Scientist: The target is an alpha/beta hydrolase fold-3 domain-containing protein from Clostridia.

Target sequence: METMNLPLGARLWIADAPKDPKGMILICPGGGYQWLSPREAQPVARAFTAAGWAAAVVYYTIREKPGQPPLGTLPVRQLGEALQTMQQRFPALSALVCGFSAGGHLAASLGVHWRELGLPRPDGMILGYPVITAGKYAHRGSIQNLAGSDDPGWYSLETQVTADTPPAFFWHTVTDPEVPVQNSLLLAGALSAAGVRYEMHLYPRGVHGLSLATPEVDEPEKHRVADPHIAGWFGQCLEWLDILKTTKE

Starting minibinder: MKFRARKNGVEIIFDSERGLIVVEFGPDLDADDDFDDDFDDDDDDDDDLDDDLFDVLSEIVDLFRR

The predicted pose of the binder on its target:
Amino acid sequence: METMNLPLGARLWIADAPKDPKGMILICPGGGYQWLSPREAQPVARAFTAAGWAAAVVYYTIREKPGQPPLGTLPVRQLGEALQTMQQRFPALSALVCGFSAGGHLAASLGVHWRELGLPRPDGMILGYPVITAGKYAHRGSIQNLAGSDDPGWYSLETQVTADTPPAFFWHTVTDPEVPVQNSLLLAGALSAAGVRYEMHLYPRGVHGLSLATPEVDEPEKHRVADPHIAGWFGQCLEWLDILKTTKE
Amino acid sequence: MKFRARKNGVEIIFDSERGLIVVEFGPDLDADDDFDDDFDDDDDDDDDLDDDLFDVLSEIVDLFRR
Repeated sequence: METMNLPLGARLWIADAPKDPKGMILICPGGGYQWLSPREAQPVARAFTAAGWAAAVVYYTIREKPGQPPLGTLPVRQLGEALQTMQQRFPALSALVCGFSAGGHLAASLGVHWRELGLPRPDGMILGYPVITAGKYAHRGSIQNLAGSDDPGWYSLETQVTADTPPAFFWHTVTDPEVPVQNSLLLAGALSAAGVRYEMHLYPRGVHGLSLATPEVDEPEKHRVADPHIAGWFGQCLEWLDILKTTKE
Repeated sequence: MKFRARKNGVEIIFDSERGLIVVEFGPDLDADDDFDDDFDDDDDDDDDLDDDLFDVLSEIVDLFRR
């Protein structure tokens, strides 16, 4: 593995690549834009490398204390910088962004805002129980860490989808008590309206933050315990990636 | 066992053995269907497609919460 400090202040953790990688995945851990969950970071990168993908984790800037300035566009610019760095390292590979919870919001932010911000376009998005909206179903802490007291509309990603938004695979539990499932439902509606391909998997039961949903990422204190049914999302994601690769955008 | 419902490029698949709802979208999903699009429920206003899908999905989600 290798670690790089990027000019905008993020740190990039690059897993040892498999031989002849199928493509590459940039991983954005969740944590409400105030923490970076280890459970959504290196274990996920390792799962992708074991499946033949190059992978890296983006340790983006967070707002640890309420007195700090809102983050604004800094995290999404940091992700764009990380994507550019990885594309230079692997110029022949497709590059996707992956994120969980608030990290899902970050990954999807690049997907909907890349052109406006002059950042590279990811080839696809992989989102686990993502924060999406700044409206009725918002995860307020995440949106406040980005916008502060400013108008949050730009961070309501379902309102920002265009025909140039990359394809998406995403999943959510219906009973998620922290990020309402309507975040994913709103994204699905917006992608459909814009003609953008996607696949969404909804699991009727489960808590927030299951990550891979394997024993490696258990957190029993928060009722985050391995669930072989939900853990199947990763295999479904790999199948979707194979389909995306063969249809070549 | 799986059951499929399909409208306007969206497929909703119920997998009763997995306890899972899969929703897919692709413009090509409607490309091979003859006459499905001509009389798909007499909808008068296509501008509300987003709202219709969100409402449908919300109703499905509400059933799982009860």

All structures and binding outcomes here are computer predictions, with nothing measured.

The first trial combines R18Q, G26A and V61M. What do the original residues touch?

Colleague: The binder's Arg18 makes a backbone hydrogen bond to target His229, Gly26 grazes target Arg197, and Val61, on the binder's helix, rests against target Val174, Val181 and Leu185. Predicted binding is weaker with these mutations. Gln18 keeps the hydrogen bond and Ala26 leans on Arg197, but Met61 finds no lasting contact. The binder shifts, and its Ile21 and Phe54 lose packing. Methionine may be too long for the valine's spot, though any of the three could contribute.

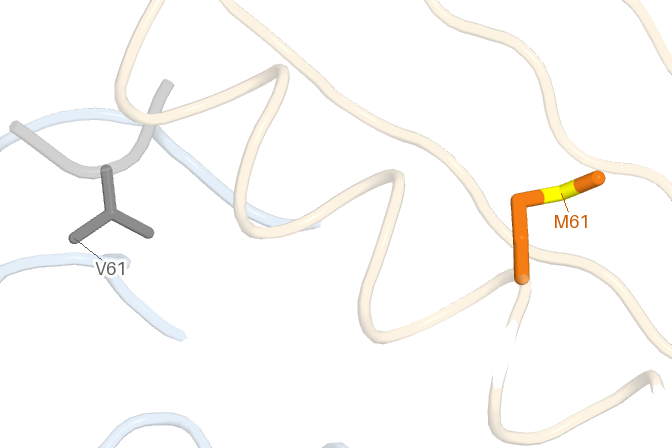
V61M, with the old binder laid onto the new pose and no target residue near enough to draw; in close-ups the old side chain is gray, the new one orange and target residues blue. Each close-up shows one of several predicted models, with close polar atoms joined by dashes; the discussion ignores those that don't recur across predictions.

Scientist: What about L53W, V61L and F64W, all on the binder's helix?

Colleague: Leu53 skims target Ala188, Gly189, Ser192 and Tyr198, Val61 sits on the hydrophobic patch just described, and Phe64 lies against target Val174 and Pro204. The set is computed to be unfavorable. Trp53 packs against Ala188, but Leu61 misses Val181 and Trp64 gives up Val174. The binder's Ile21 also stops packing against target Leu202, and its Phe54 against target Gln182. The extra bulk may keep the helix from seating closely.

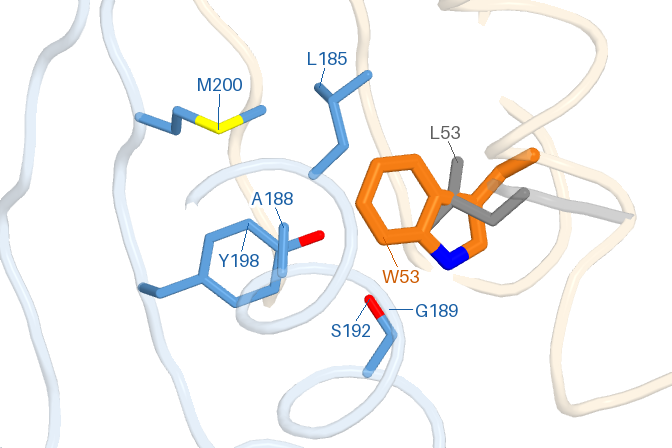
L53W beside target Leu185, Ala188, Gly189, Ser192, Tyr198 and Met200.

Scientist: How do L20T and P27F fare?

Colleague: Leu20, on the binder strand that pairs with the target's sheet, touches target His201 and Tyr203. Pro27, in the loop after it, rests on target Arg197. The pair is expected to reduce affinity. Thr20 keeps only Tyr203. Phe27 reaches Tyr198, Trp240 and Ile243 as well as Arg197, but the binder's Asp28 loses its salt bridge to Arg197. The wider contact may not repay the lost charge pair and the smaller side chain at 20.

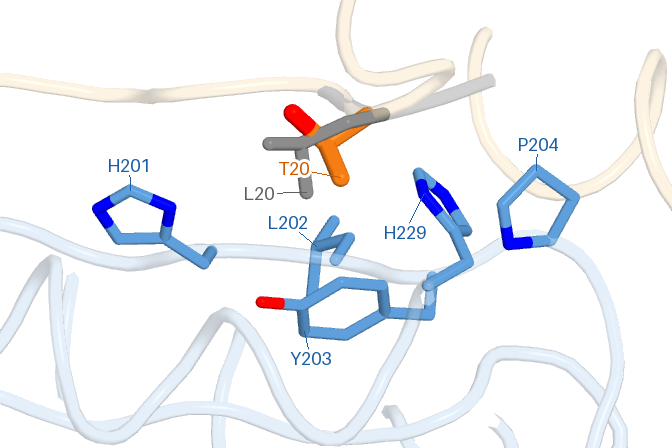
L20T beside target His201, Leu202, Tyr203, Pro204 and His229.

Scientist: What happens with L20I, F25Y and L49D?

Colleague: Leu20 again starts on target His201 and Tyr203. The binder's Phe25 lies against target Ser192, Gly195, Val196 and Tyr198, and its backbone hydrogen-bonds to that of Tyr198. Leu49 is in a loop with no regular target contact. These mutations are predicted to stabilize the complex, and the variant becomes the working design. Ile20 and Tyr25 keep their predecessors' contacts, and Asp49 stays off the target. The binder's Phe54 gains target Tyr137 and Arg65 packs against target Val174, while Val61 loses Val181. Isoleucine favors strands, and tyrosine preserves the aromatic ring, but the contacts don't single out a cause.

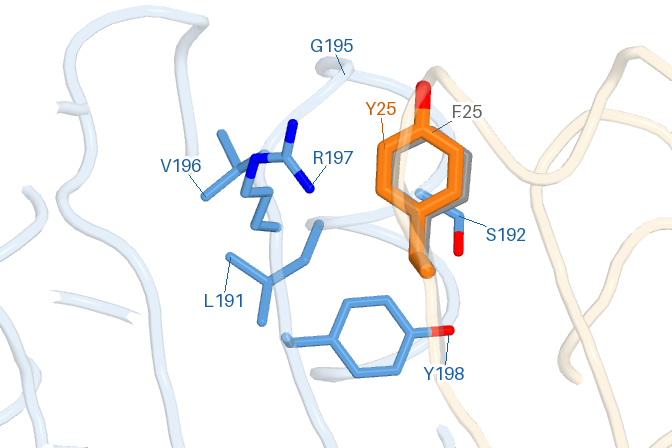
F25Y beside target Leu191, Ser192, Gly195, Val196, Arg197 and Tyr198.

Scientist: What do D52N and D55R do?

Colleague: Neither binder aspartate, one in a loop and one on the helix, holds a contact with the target. Predicted affinity is lower than for the working design. The new residues make no lasting contact either, but nearby Phe54 loses target Tyr137. Acidic residues near a helix's start often stabilize it, so an indirect effect is possible.

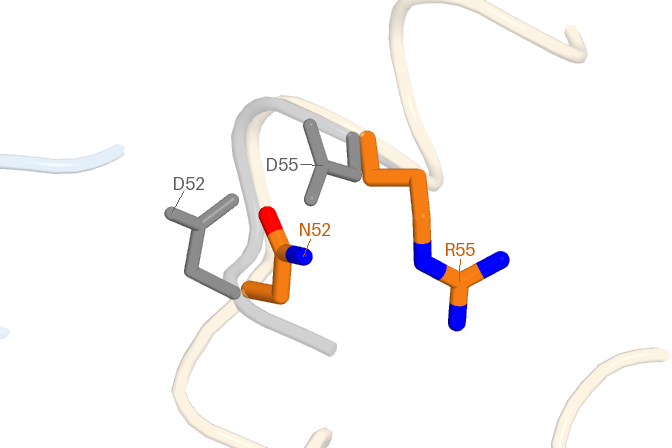
D52N and D55R, with no target residue near enough to draw.

Scientist: And V10E with Y25M?

Colleague: Val10, on the binder's second strand, brushes target Ser192 and Tyr198, beside where Tyr25 covers Ser192, Gly195, Val196 and Tyr198. Predicted binding is far weaker. The variant has no reliable placement on the target, so its contacts can't be read. Losing the ring while bringing a charge to the same patch could be responsible, and Val10 may also support the binder's fold.

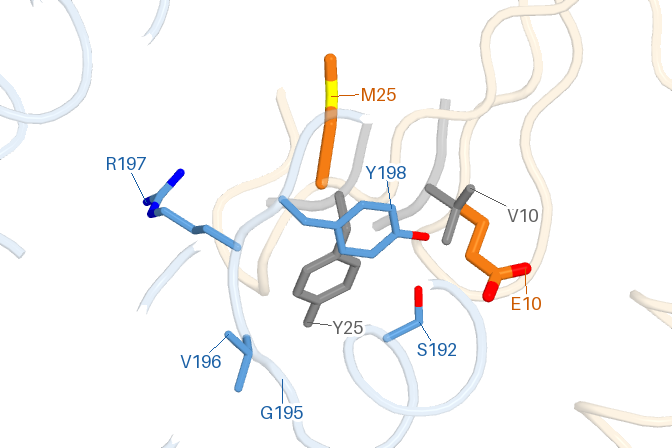
Y25M and V10E laid onto the earlier design's pose, with target Ser192, Gly195, Val196, Arg197 and Tyr198.

Scientist: How about I21L and E24I, both on the pairing strand?

Colleague: The binder's Ile21 packs against target Leu202, and their backbones hydrogen-bond. Its Glu24 sits close to target Glu199, which has the same charge. The pair is expected to enhance affinity, and both mutations join the working design. Leu21 keeps the packing and the hydrogen bond, and Ile24 lies against Glu199, although the binder's Arg65 loosens from Val174. Relief of charge repulsion is a likely reason, but the leucine may help too.

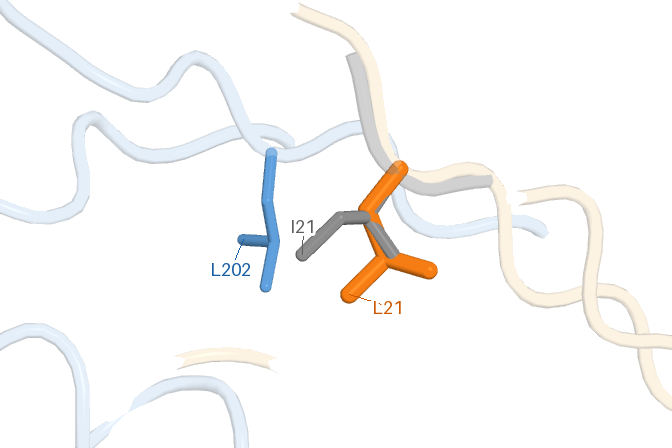
I21L beside target Leu202.

Scientist: What comes of L21Q and Y25W?

Colleague: These binder residues hold opposite ends of the strand, Leu21 at target Leu202 and Tyr25 around target Tyr198. The mutations are predicted to destabilize the complex severely. The strand slips out of register: the binder's Ile20 takes over the backbone bond to Leu202, Gln21 moves to target His201, and Trp25 ends up against target Ile243. The binder's Gly19 also loses its bond to His229. A polar residue at 21, an oversized ring at 25, or both probably spoil the original alignment.

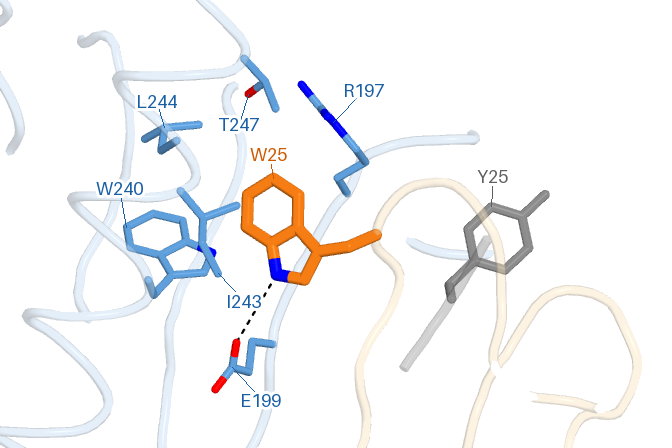
Y25W, with the old binder laid onto the new pose, among target Arg197, Glu199, Trp240, Ile243, Leu244 and Thr247.

Scientist: What about L21I together with P27D?

Colleague: The binder's Leu21 touches target Leu202, and Pro27 touches target Arg197. This combination is computed to be unfavorable. Ile21 keeps the backbone bond but not the packing, and Asp27 makes no stable contact despite the arginine's opposite charge. Isoleucine did pack there in earlier designs, so losing the proline, which may stiffen the loop, could matter as much or more.

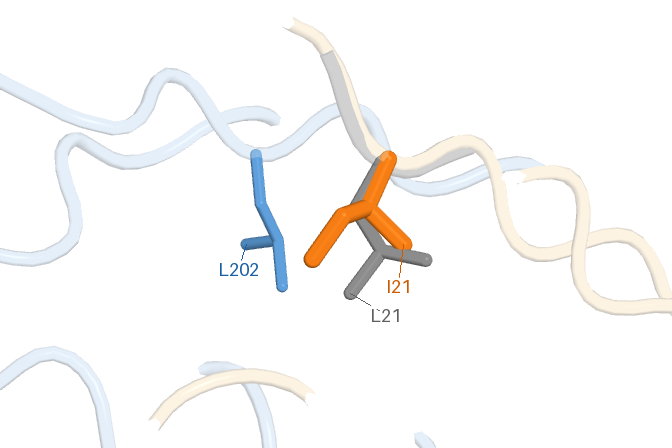
L21I beside target Leu202.

Scientist: How does the design respond to L21R, F64W and R65Y?

Colleague: Leu21 sits against target Leu202. On the binder's helix, Phe64 covers target Val174 and Pro204, and Arg65 only grazes Val174. Predicted affinity is much lower, and no trustworthy binding arrangement emerges. A charge against Leu202 is a plausible cause, in line with the glutamine variant. Trp64 also appeared in an earlier unfavorable set, though, so the blame can't be assigned.

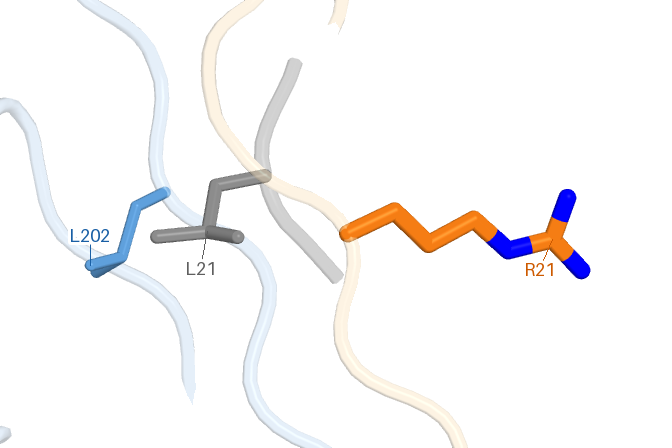
L21R laid onto the earlier design's pose, with target Leu202.

Scientist: What is the effect of F54Y and R65V?

Colleague: The binder's Phe54 packs against target Tyr137, Gln182, Leu185 and Leu186, while Arg65 lightly touches target Val174. Predicted binding is about the same, so the working design stands. Tyr54 keeps those partners except Tyr137, Val65 settles against Val174, and the binder's Phe64 gains target Leu202. Small gains and losses may cancel.

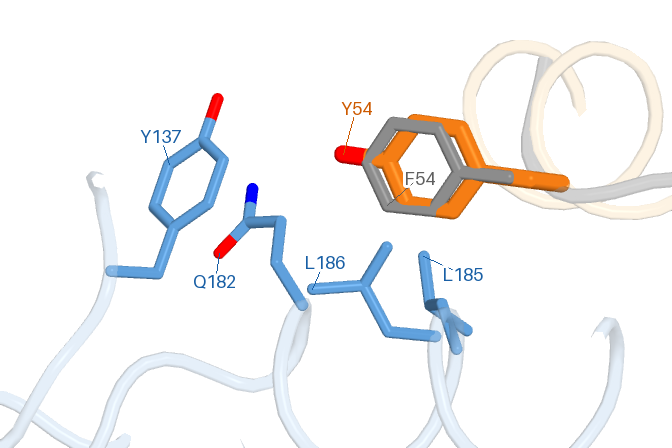
F54Y beside target Tyr137, Gln182, Leu185 and Leu186.

Scientist: And A5M with G26N?

Colleague: Ala5, on the binder's first strand, has no consistent target contact, and Gly26 just brushes target Arg197. The pair is computed to be favorable and enters the working design. Asn26 hydrogen-bonds to Arg197, and the binder's Arg65 regains a hydrogen bond to the backbone of target Val174. Asparagine suits turns and can accept a hydrogen bond from arginine, which plausibly explains the gain. Met5 stays off the target, but could act through the binder's fold.

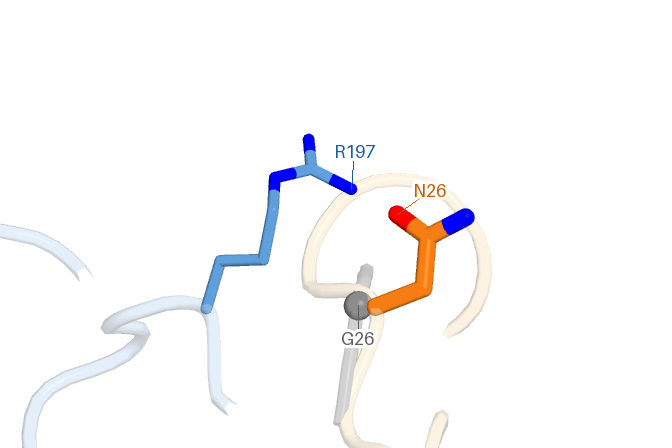
G26N beside target Arg197.

Scientist: What do R4K and E17D bring?

Colleague: Arg4, on the binder's first strand, and Glu17, in a loop, both lack a persistent target contact. The mutations are expected to reduce affinity. Each preserves its charge and neither engages the target, while the binder's Ile20 picks up target His201. The contacts don't explain this result.

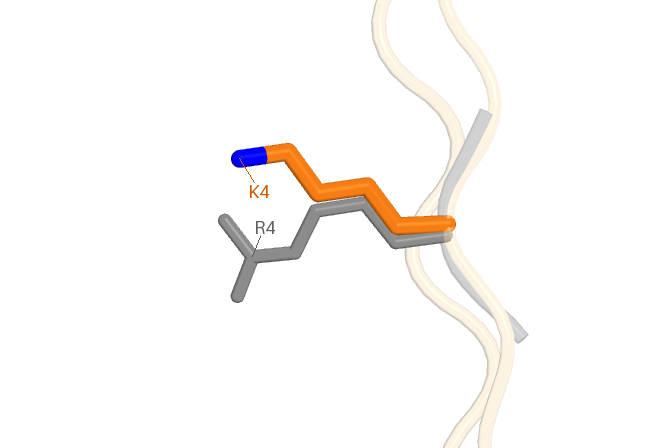
R4K, with no target residue near enough to draw.

Scientist: How do D52N and S58K turn out?

Colleague: The binder's Asp52 is off the interface, and Ser58, on the helix, grazes target Leu185. Predicted affinity is essentially unchanged, and neither mutation is kept. Asn52 still makes no lasting contact, and Lys58 only skims target Tyr137 and Leu185. Since D52N is tolerated here, D55R looks the likelier cause of the earlier drop, although the working design has changed since then.

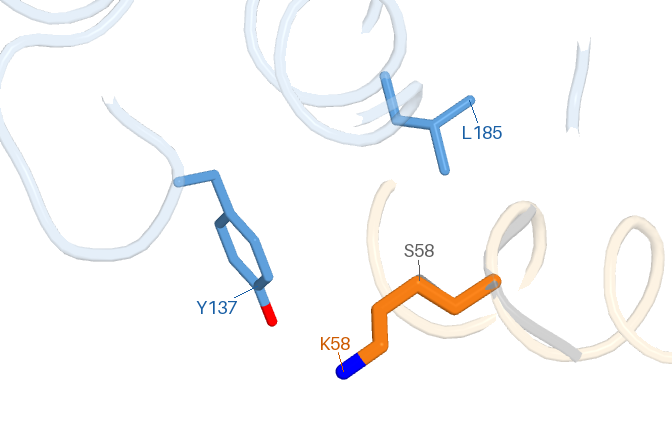
S58K beside target Tyr137 and Leu185.

Scientist: What about Y25N, S58T and F64L?

Colleague: The binder's Tyr25 covers target Ser192, Gly195, Val196 and Tyr198, Ser58 brushes target Leu185, and Phe64 rests on target Val174 and Pro204. Predicted binding is far weaker. Asn25 keeps its contacts with Ser192 and Tyr198 and hydrogen-bonds to Val196's backbone, but no longer packs against Gly195 or Val196. Leu64 scarcely reaches its partners, Thr58 changes little, and the binder's Asn26 loses its bond to Arg197. A new hydrogen bond apparently can't make up for removing both aromatic rings.

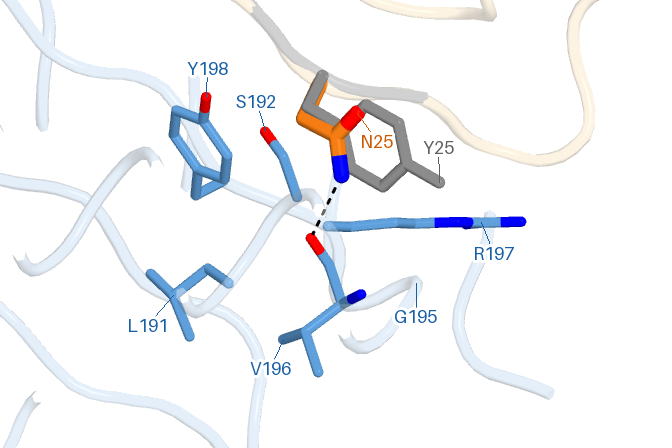
Y25N beside target Leu191, Ser192, Gly195, Val196, Arg197 and Tyr198.

Scientist: Which design is best overall?

Colleague: The working design carrying A5M, L20I, I21L, E24I, F25Y, G26N and L49D. Its predicted binding is far stronger than the starting design's, and its interface is modelled with confidence.

Final sequence: MKFRMRKNGVEIIFDSERGILVVIYNPDLDADDDFDDDFDDDDDDDDDDDDDLFDVLSEIVDLFRR

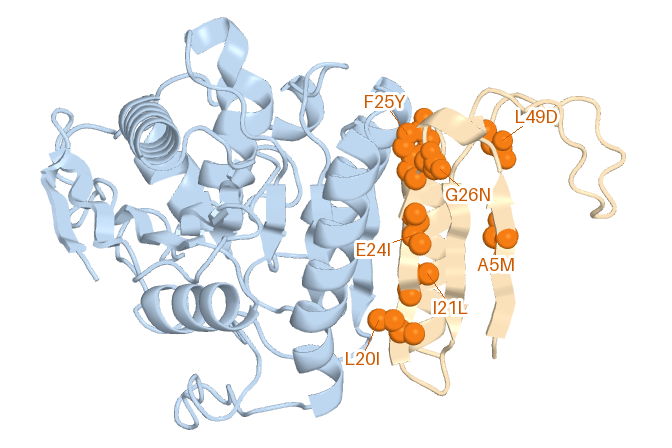
The final complex, with the target pale blue, the binder pale orange and side chains that differ from the start as orange spheres.

Scientist: So what does this target want from a binder?

Colleague: The predictions favor a strand that extends the target's sheet, with binder positions 21, 23 and 25 hydrogen-bonding to the backbones of target Leu202, Met200 and Tyr198. They favor aliphatic side chains from 20 to 24, including leucine at 21 and isoleucine facing Glu199, then tyrosine or phenylalanine at 25. In the following loop, the binder's Asn26, Pro27 and Asp28 hold target Arg197 by a hydrogen bond, packing and a salt bridge. At the strand's other end, backbone bonds from 18 and 19 reach target His229.

The binder's helix supplies a hydrophobic face, with an aromatic ring at 54, Leu57 and a compact Val61 against target Leu185, and Phe64 against target Val174 and Pro204.

The predictions argue against an acid at 24, polar or charged residues at 21, larger residues at 61, and replacing Pro27 or Phe64. They also disfavor tryptophan or a non-aromatic residue at 25. Every trial changed several residues at once, so these preferences are inferred from combinations.